How can a small protein grip a helical surface where oily side chains lie right beside charged ones? It has to cover the hydrocarbon while leaving each charge a partner or access to water. That is the problem posed by our target, a histone-like protein H-NS C-terminal domain-containing protein from Mycobacteriales. All structures and binding effects here are inferred by computation, not observed in experiments.

The target sequence: MSNPYEKIRHHLARAESAGIAAEALEHLRSVLTEVGQLLDEQLARAVVDDEMSIAAAGKSAGLTENAVGPRLANTPRLAPYATTGGRVTAEDVKRARNDKWANTPRPPAAPPEPMRFKPRRNTKRS

The starting minibinder, of 82 residues: SSSSSSTDKLGQKLAQLILLIIDSGEVKVNEKNKKKIKEKVEAYRNGDFDVDFDFDFDFDEDDDDLAYLLAPFRVVLRIIRS

In silico complex, binder last:
Amino acid sequence: MSNPYEKIRHHLARAESAGIAAEALEHLRSVLTEVGQLLDEQLARAVVDDEMSIAAAGKSAGLTENAVGPRLANTPRLAPYATTGGRVTAEDVKRARNDKWANTPRPPAAPPEPMRFKPRRNTKRS
Amino acid sequence: SSSSSSTDKLGQKLAQLILLIIDSGEVKVNEKNKKKIKEKVEAYRNGDFDVDFDFDFDFDEDDDDLAYLLAPFRVVLRIIRS
Repeated sequence: MSNPYEKIRHHLARAESAGIAAEALEHLRSVLTEVGQLLDEQLARAVVDDEMSIAAAGKSAGLTENAVGPRLANTPRLAPYATTGGRVTAEDVKRARNDKWANTPRPPAAPPEPMRFKPRRNTKRS
Repeated sequence: SSSSSSTDKLGQKLAQLILLIIDSGEVKVNEKNKKKIKEKVEAYRNGDFDVDFDFDFDFDEDDDDLAYLLAPFRVVLRIIRS
């Protein structure tokens, strides 16, 4: 159940078998969330372990370079390297690679709140 | 209905979800690219499964939320149709 691929399979199976459209859509929203997280982890692996440029890694996923930076910042591995503005830049990736080579990687961040498909309009002031 | 598989119906429901997300204002999107993606997603929802989601969009900085949504959408479609 904690395996992200199993979570995706589970939600897809539930969406496929759902007799009510609203239930199917809820499971599909979960699938989009889990796939997005898995995609982000693969992008982090591509830029750090395979030493791909951010642009090249993004192209493999159909993303512009500007779209990849925020996704990398949402991974436990690269969140500690993110600059102001909630994104990881090429310079940040270089630091992550250097730390890996020196066997001194920054500790993975606690998982941040996942990026949502609905932007927050306020900070919950009430 | 044997002419439309359960996986085809699942892909159509995913397309419906994407349209709901775009129309709800959950993602910020350039209006030009919003029109492009909605046309393709609606075609898919209506049964045109040959629609190409892998082409390059001309994304501006205002389209990061749309690109964020499209990447997992394309992956899930590939999984459903595999």

Each variant is built from, and compared with, the best design so far, called the reference. Mutations always belong to the binder.

Problem: What follows from Leu17→Ile in helix 1 together with Tyr68→Asp in helix 3?

Solution: Predicted binding is much weaker. In the reference, Leu17 rests against target Leu28, Arg29 and Leu32, while Tyr68 meets target Arg71, Met115 and Phe117. The variant cannot be placed reliably on the target. Trading a broad ring for a small carboxylate may cost packing, but the altered branching at 17 could also contribute.

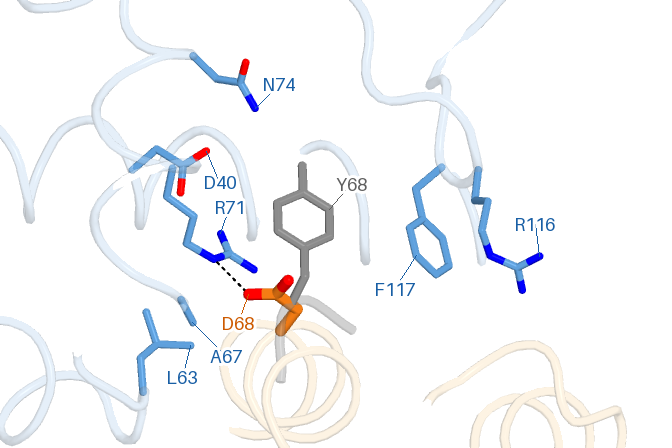
Tyr68→Asp near target Arg71 and Phe117, with the old side chain gray, the new one orange and target residues blue. Dashes in these pictures mark polar contacts in a single prediction; the text goes by what most predictions agree on, which may be fewer bonds.

Problem: How does the binder respond to Glu26→Gln in a loop and Ile79→Leu in helix 3?

Solution: The modelled interaction gets weaker. Glu26 forms a salt bridge with target Arg29, which neutral glutamine gives up, although it touches target Phe117 and Pro119 and makes a backbone hydrogen bond with Lys118. Position 79 stays marginal, while binder Leu17 and Ile21 each lose some packing. The missing charge pair is a plausible cause.

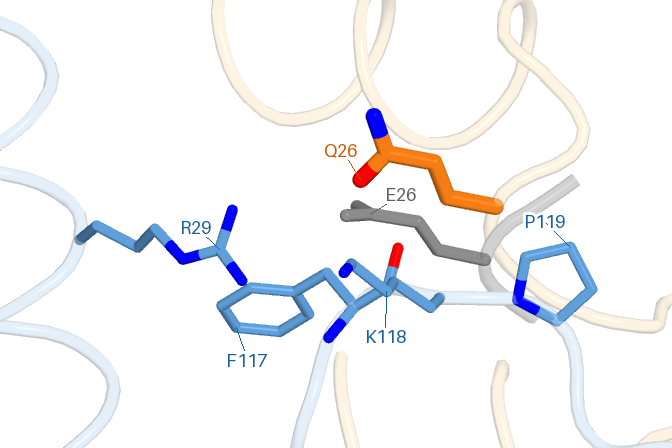
Glu26→Gln beside target Arg29, Phe117, Lys118 and Pro119.

Problem: What about Leu17→Ala with Glu39→Ala in helix 2?

Solution: The pair is predicted to be very harmful, and no dependable complex emerges. Glu39 has no steady contact to lose, so suspicion falls on position 17, where a methyl group probably cannot span target Leu28, Arg29 and Leu32.

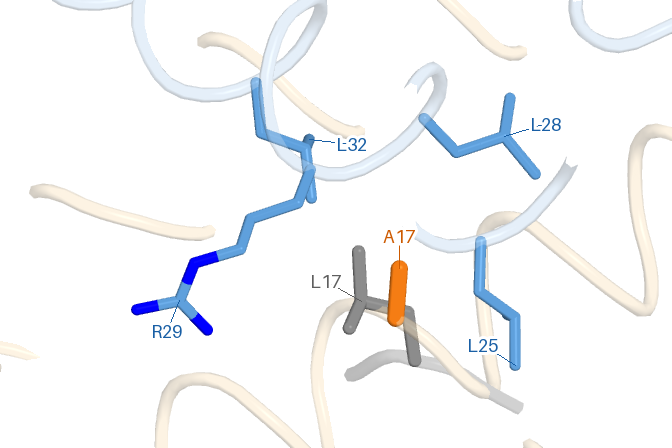
Leu17→Ala facing target Leu25, Leu28, Arg29 and Leu32.

Problem: What do Thr7→Lys in helix 1 and Glu61→Pro in a loop do?

Solution: They are predicted to boost binding, and this variant becomes the reference. Lys7, like the threonine, only grazes target Glu16, though its charge is complementary. Pro61 settles against target Asn66, whereas the glutamate had no steady partner, and binder Val76 gains contact with target Leu32. A stiffer loop may help, but neither mutation can be credited alone.

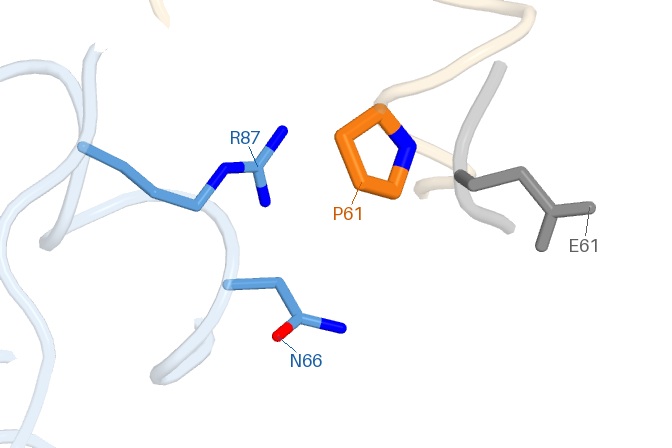
Glu61→Pro near target Asn66 and Arg87.

Problem: With Lys7 and Pro61 carried forward, how do Ala71→Arg and Phe73→Thr fare in helix 3?

Solution: Predicted binding is far weaker, with no trustworthy bound arrangement. Ala71 sits against target Leu63, where a long, charged arginine may not fit. Phe73 only brushes target Leu32, but its ring could support the binder's own fold.

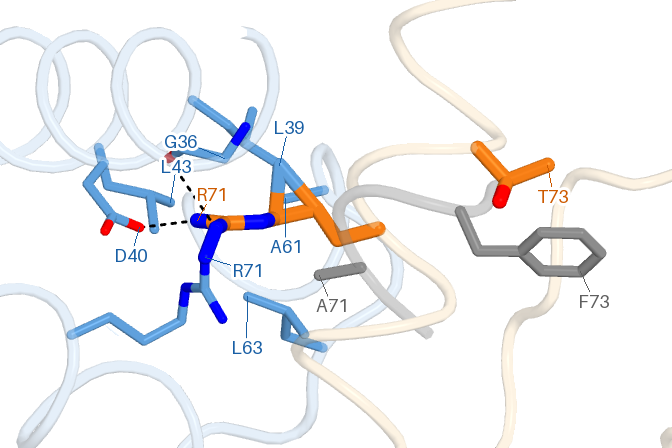
Ala71→Arg and Phe73→Thr, with target Leu39, Asp40 and Leu63.

Problem: In the same helix, what comes of Pro72→Tyr and Val76→Phe?

Solution: The combination is predicted to be strongly deleterious. Pro72 lies against target Leu32, Val35 and Gly36, and Val76 against target Val31, Leu32 and Val35. Two aromatic rings might wedge these closely packed helices apart, though the variant's placement is too uncertain to show it.

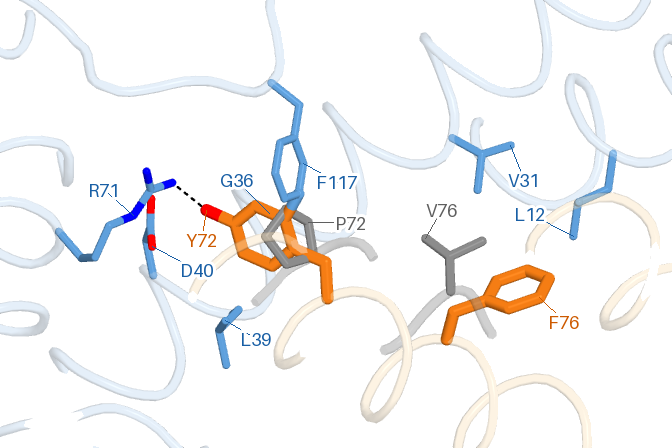
Pro72→Tyr and Val76→Phe, with target Val31, Gly36 and Leu39.

Problem: What happens when Leu17→Phe accompanies Ala71→Leu?

Solution: The modelled interaction gets much weaker, and the binder finds no convincing seat. Both side chains remain hydrophobic, so size or shape is the likelier issue. Phenylalanine may crowd target Leu28 and Leu32, or the new leucine may crowd target Leu63.

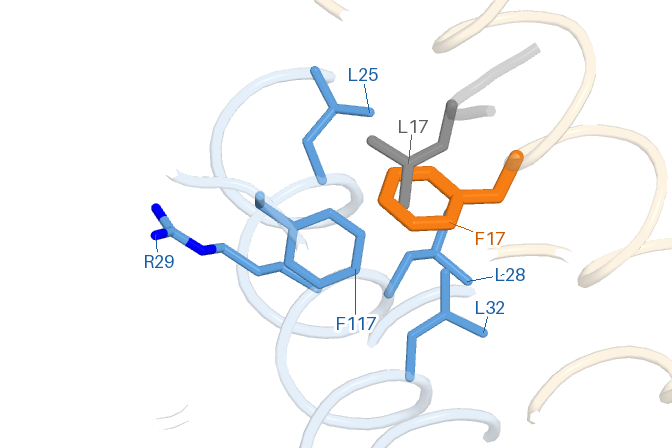
Leu17→Phe among target Leu28, Arg29, Leu32 and Phe117.

Problem: Where do Ser6→Asn in helix 1 and Phe55→Tyr in a loop take us?

Solution: They are predicted to be neutral, so the reference stands. Ser6 hydrogen-bonds to target Glu16, which asparagine merely skims. Tyr55 comes lightly against target Gly62, while the phenylalanine had no lasting contact. Either the hydrogen bond contributes little or the second mutation offsets its loss.

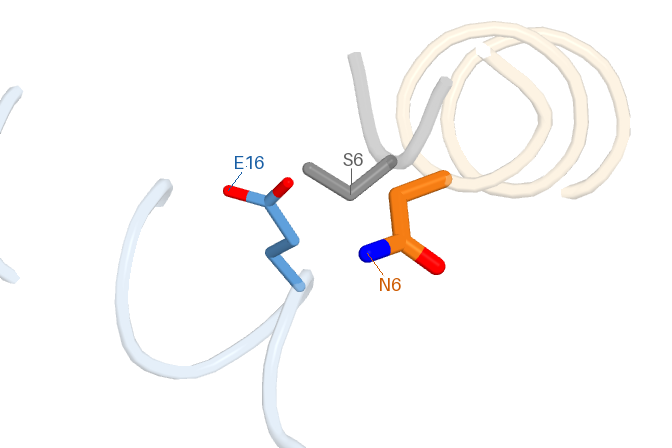
Ser6→Asn next to target Glu16.

Problem: What should we expect from Pro72→Ser with Val76→Trp?

Solution: These mutations are predicted to diminish binding greatly, leaving no reliable complex. Serine offers less hydrocarbon to target Leu32 and Val35, and tryptophan may be too large beside target Val31. Both variants with an aromatic residue at 76 fare badly, but both also alter 72.

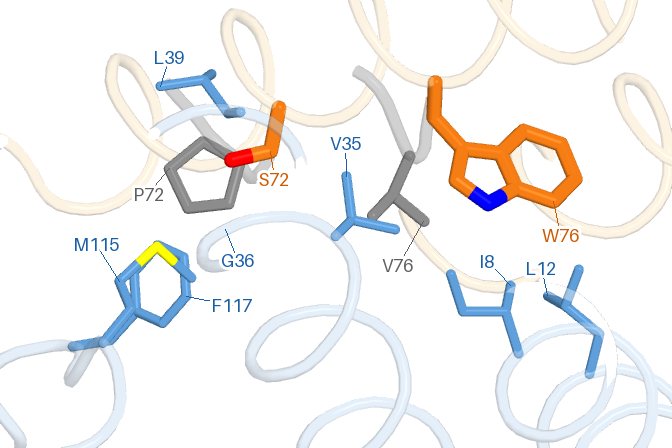
Pro72→Ser and Val76→Trp, with target Leu12, Val35 and Gly36.

Problem: How about Leu10→Gln in helix 1, paired with Phe73→Leu?

Solution: Predicted binding is much weaker, and the docking becomes uncertain. Leu10 covers target Ala15, Glu16 and Leu28. Burying an amide in this largely nonpolar patch would probably cost hydrogen bonds to water, and losing the ring at 73 may add to the damage.

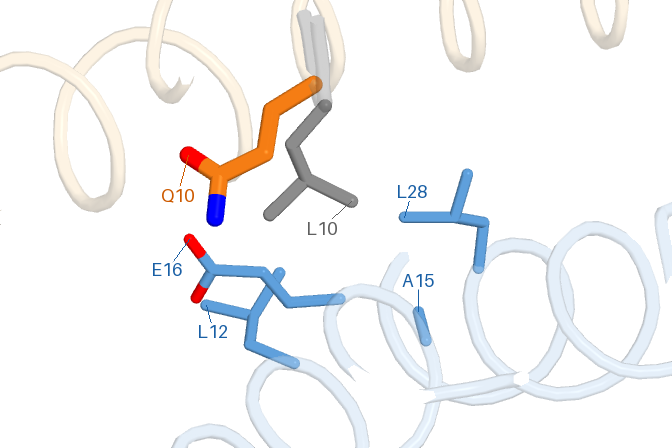
Leu10→Gln overlaid on the reference pose, near target Leu12, Ala15, Glu16 and Leu28.

Problem: What is the effect of Lys13→Ala in helix 1 and Tyr68→Lys?

Solution: It is predicted to be harmful. Position 13 makes only glancing contacts before and after. In this reference, Tyr68 leans on target Pro70, Arg71 and Met115, with a backbone hydrogen bond to Arg71, and lysine keeps only Met115. Binder Val76 also loses target Leu32. A positive charge probably suits the neighboring arginine less well than a ring does.

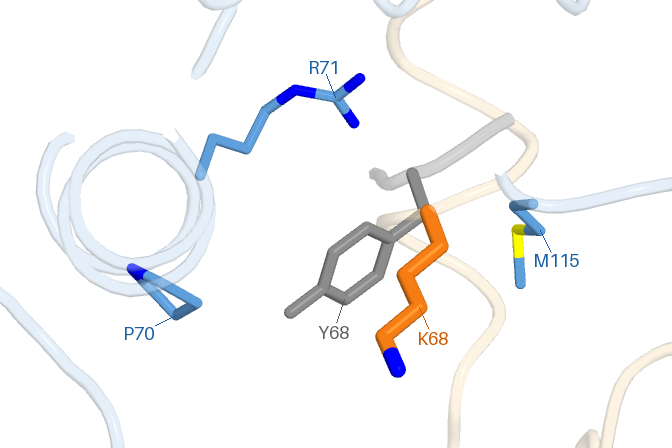
Tyr68→Lys beside target Pro70, Arg71 and Met115.

Problem: How do Leu14→Tyr in helix 1 and Ala67→Ile in helix 3 turn out?

Solution: The modelled interaction gets far weaker, without a credible binding geometry. Leu14 nestles against target Leu28 and Leu32, a spot that may not accommodate tyrosine's ring and hydroxyl. Binder Ala67 hardly reaches the target, but a branched replacement could disturb its helix.

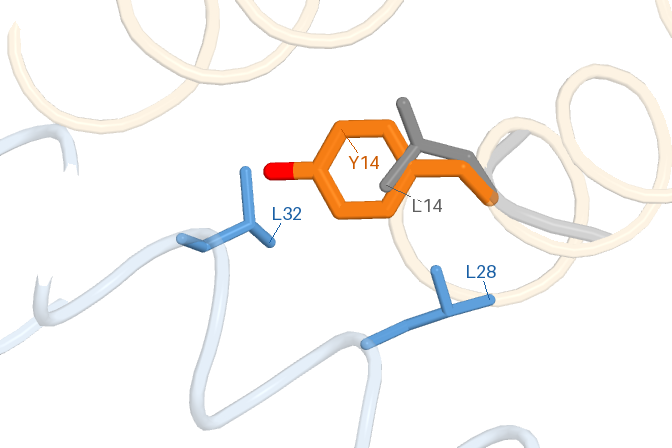
Leu14→Tyr overlaid on the reference pose, facing target Leu28 and Leu32.

Problem: And what of Lys13→Trp with Ala67→Leu?

Solution: Predicted binding is about the same, and the reference is kept. Both positions go from faint contact to real packing, Trp13 against target Ala21 and Ala24, and Leu67 against the target's Ala67. However, binder Pro61, Tyr68 and Leu69 lose target Asn66, Met115 and Phe117, respectively, so gains and losses may cancel.

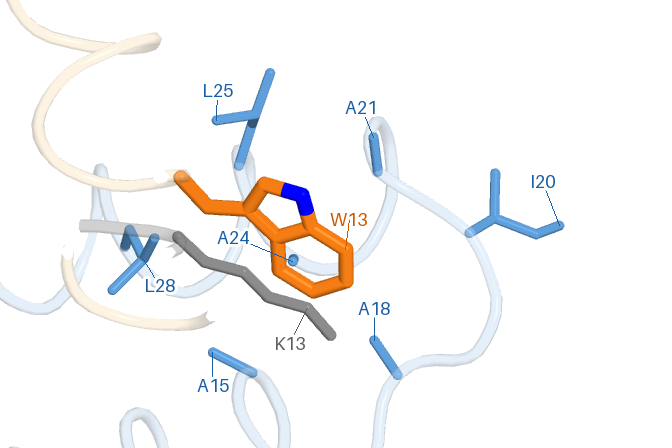
Lys13→Trp near target Ala21, Ala24, Leu25 and Leu28.

Problem: What results from Leu17→Val and the loop mutation Lys28→Arg?

Solution: The pair is predicted to be harmless, but it does not displace the reference. Valine keeps target Leu28 and Arg29 and exchanges Leu32 for Leu25, while binder position 28 has no steady contact either way. Elsewhere, binder Gln16 gains packing, and Ser6 and Pro61 lose some. Since branching at 17 is tolerated here, Tyr68→Asp looks the likelier culprit in the first variant.

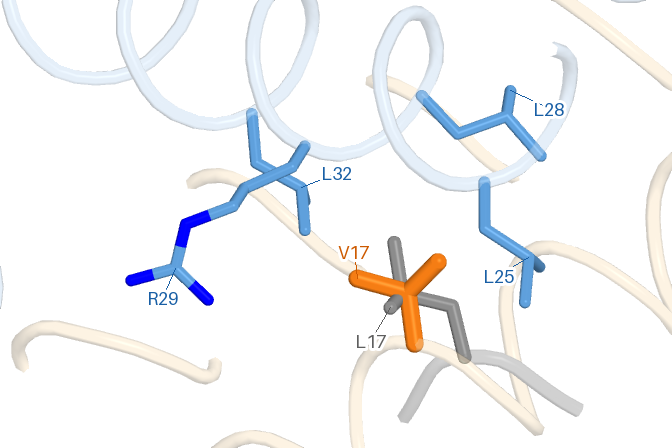
Leu17→Val facing target Leu25, Leu28, Arg29 and Leu32.

Problem: What if Lys13→Ala is combined with Leu17→Ala?

Solution: This is predicted to be highly deleterious, and no clear binding mode remains. Lys13 is peripheral, whereas Leu17 covers target Leu28, Arg29 and Leu32. Alanine at 17 has now fared badly with two different partners, suggesting that it lacks the bulk that valine still supplies.

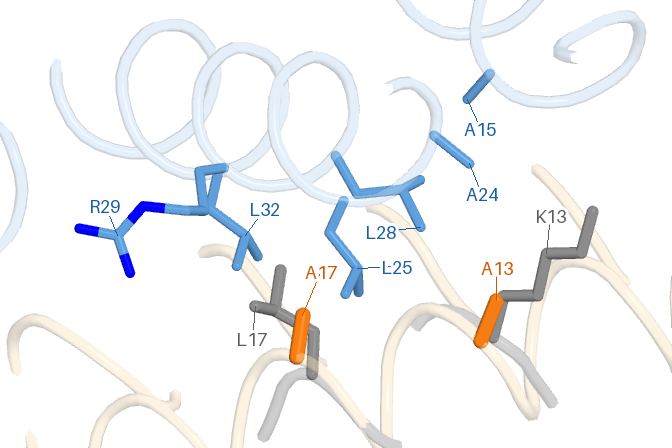
Leu17→Ala and Lys13→Ala, with target Ala24, Leu25, Leu28 and Leu32.

Problem: How does the design take Leu14→Lys and Val76→Gly?

Solution: Predicted binding is far weaker, and the complex cannot be modelled with confidence. Lysine would bring a charge against target Leu28 and Leu32. Glycine removes the side chain that meets target Val31, Leu32 and Val35, and tends to loosen helices. Either might suffice.

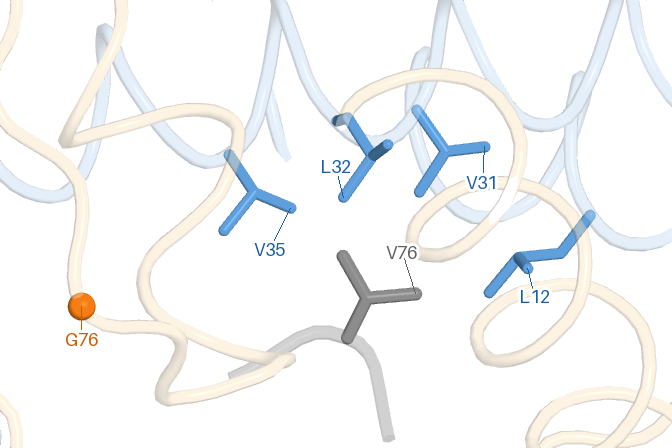
Val76→Gly overlaid on the reference pose, near target Val31, Leu32 and Val35.

Problem: What do Leu20→Pro in helix 1 and Glu26→Arg bring?

Solution: They are predicted to diminish binding sharply, leaving the binder's position unresolved. Arginine would turn the attraction to target Arg29 into repulsion. Leu20 only grazes target Leu25, but proline removes a backbone hydrogen-bond donor and could distort the helix.

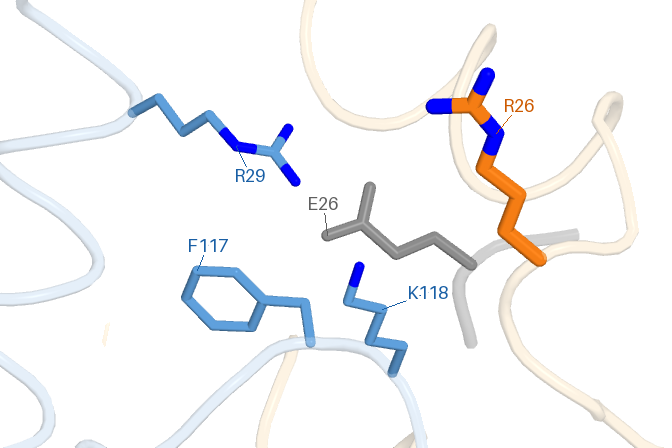
Glu26→Arg overlaid on the reference pose, beside target Arg29, Phe117 and Lys118.

Problem: What happens with Asp65→Glu and Pro72→Lys, both in helix 3?

Solution: Predicted binding is much stronger, making this the new reference. Lys72 retains proline's contacts with target Leu32, Val35 and Gly36, presumably through its hydrocarbon stem, while position 65 lets go of target Pro119. Binder Leu10, Ile18 and Asp64 gain packing against target Leu12, Leu32 and Ala67, respectively. Pro61 loses target Asn66, and Tyr68 loses target Met115 and its backbone hydrogen bond to Arg71.

The contacts at the mutated positions do not explain so large a gain. Replacing proline may let the helix seat differently, but the two mutations are not tested separately.

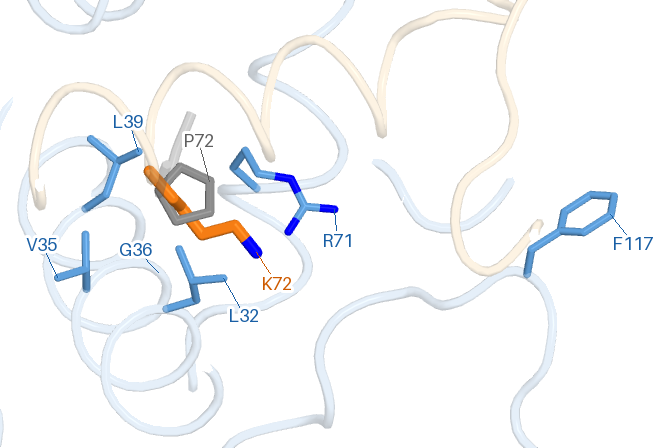
Pro72→Lys near target Leu32, Val35, Gly36 and Leu39.

This variant is the best overall, with predicted binding far stronger than at the start and a confidently modelled interface. It carries Thr7→Lys, Glu61→Pro, Asp65→Glu and Pro72→Lys.

Its sequence: SSSSSSKDKLGQKLAQLILLIIDSGEVKVNEKNKKKIKEKVEAYRNGDFDVDFDFDFDFDPDDDELAYLLAKFRVVLRIIRS

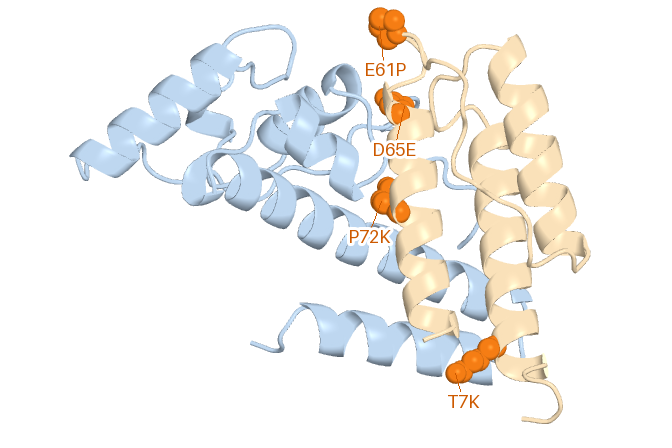
The final complex, with the target pale blue, the binder pale orange and side chains that differ from the start as orange spheres.

So what does this target want? The predictions favor two helices presenting moderately sized aliphatic side chains. On binder helix 1, Leu10, Leu14, Leu17 and Ile18 cover the strip around target Leu28 and Leu32, with valine tolerated at 17. On helix 3, a small Ala71 meets target Leu63, Val75 and Val76 cover target Val35, and Ile79 and Ile80 reach target Ile8 and Leu12. Lysine at 72, accompanied by Glu65, is preferred to the starting proline.

At the rim, the predictions favor an acid at binder position 26 opposite target Arg29, and tyrosine at 68, which in the final model rests against target Leu39 and Arg71 and hydrogen-bonds to Asp40 and the Gly36 backbone. Because mutations come in pairs, the warnings are inferences: avoid polar or charged residues at 10 and 14, alanine or a ring at 17, extra bulk at 71, glycine or aromatics at 76, a charge at 68, and loss of the acid at 26 or the ring at 73.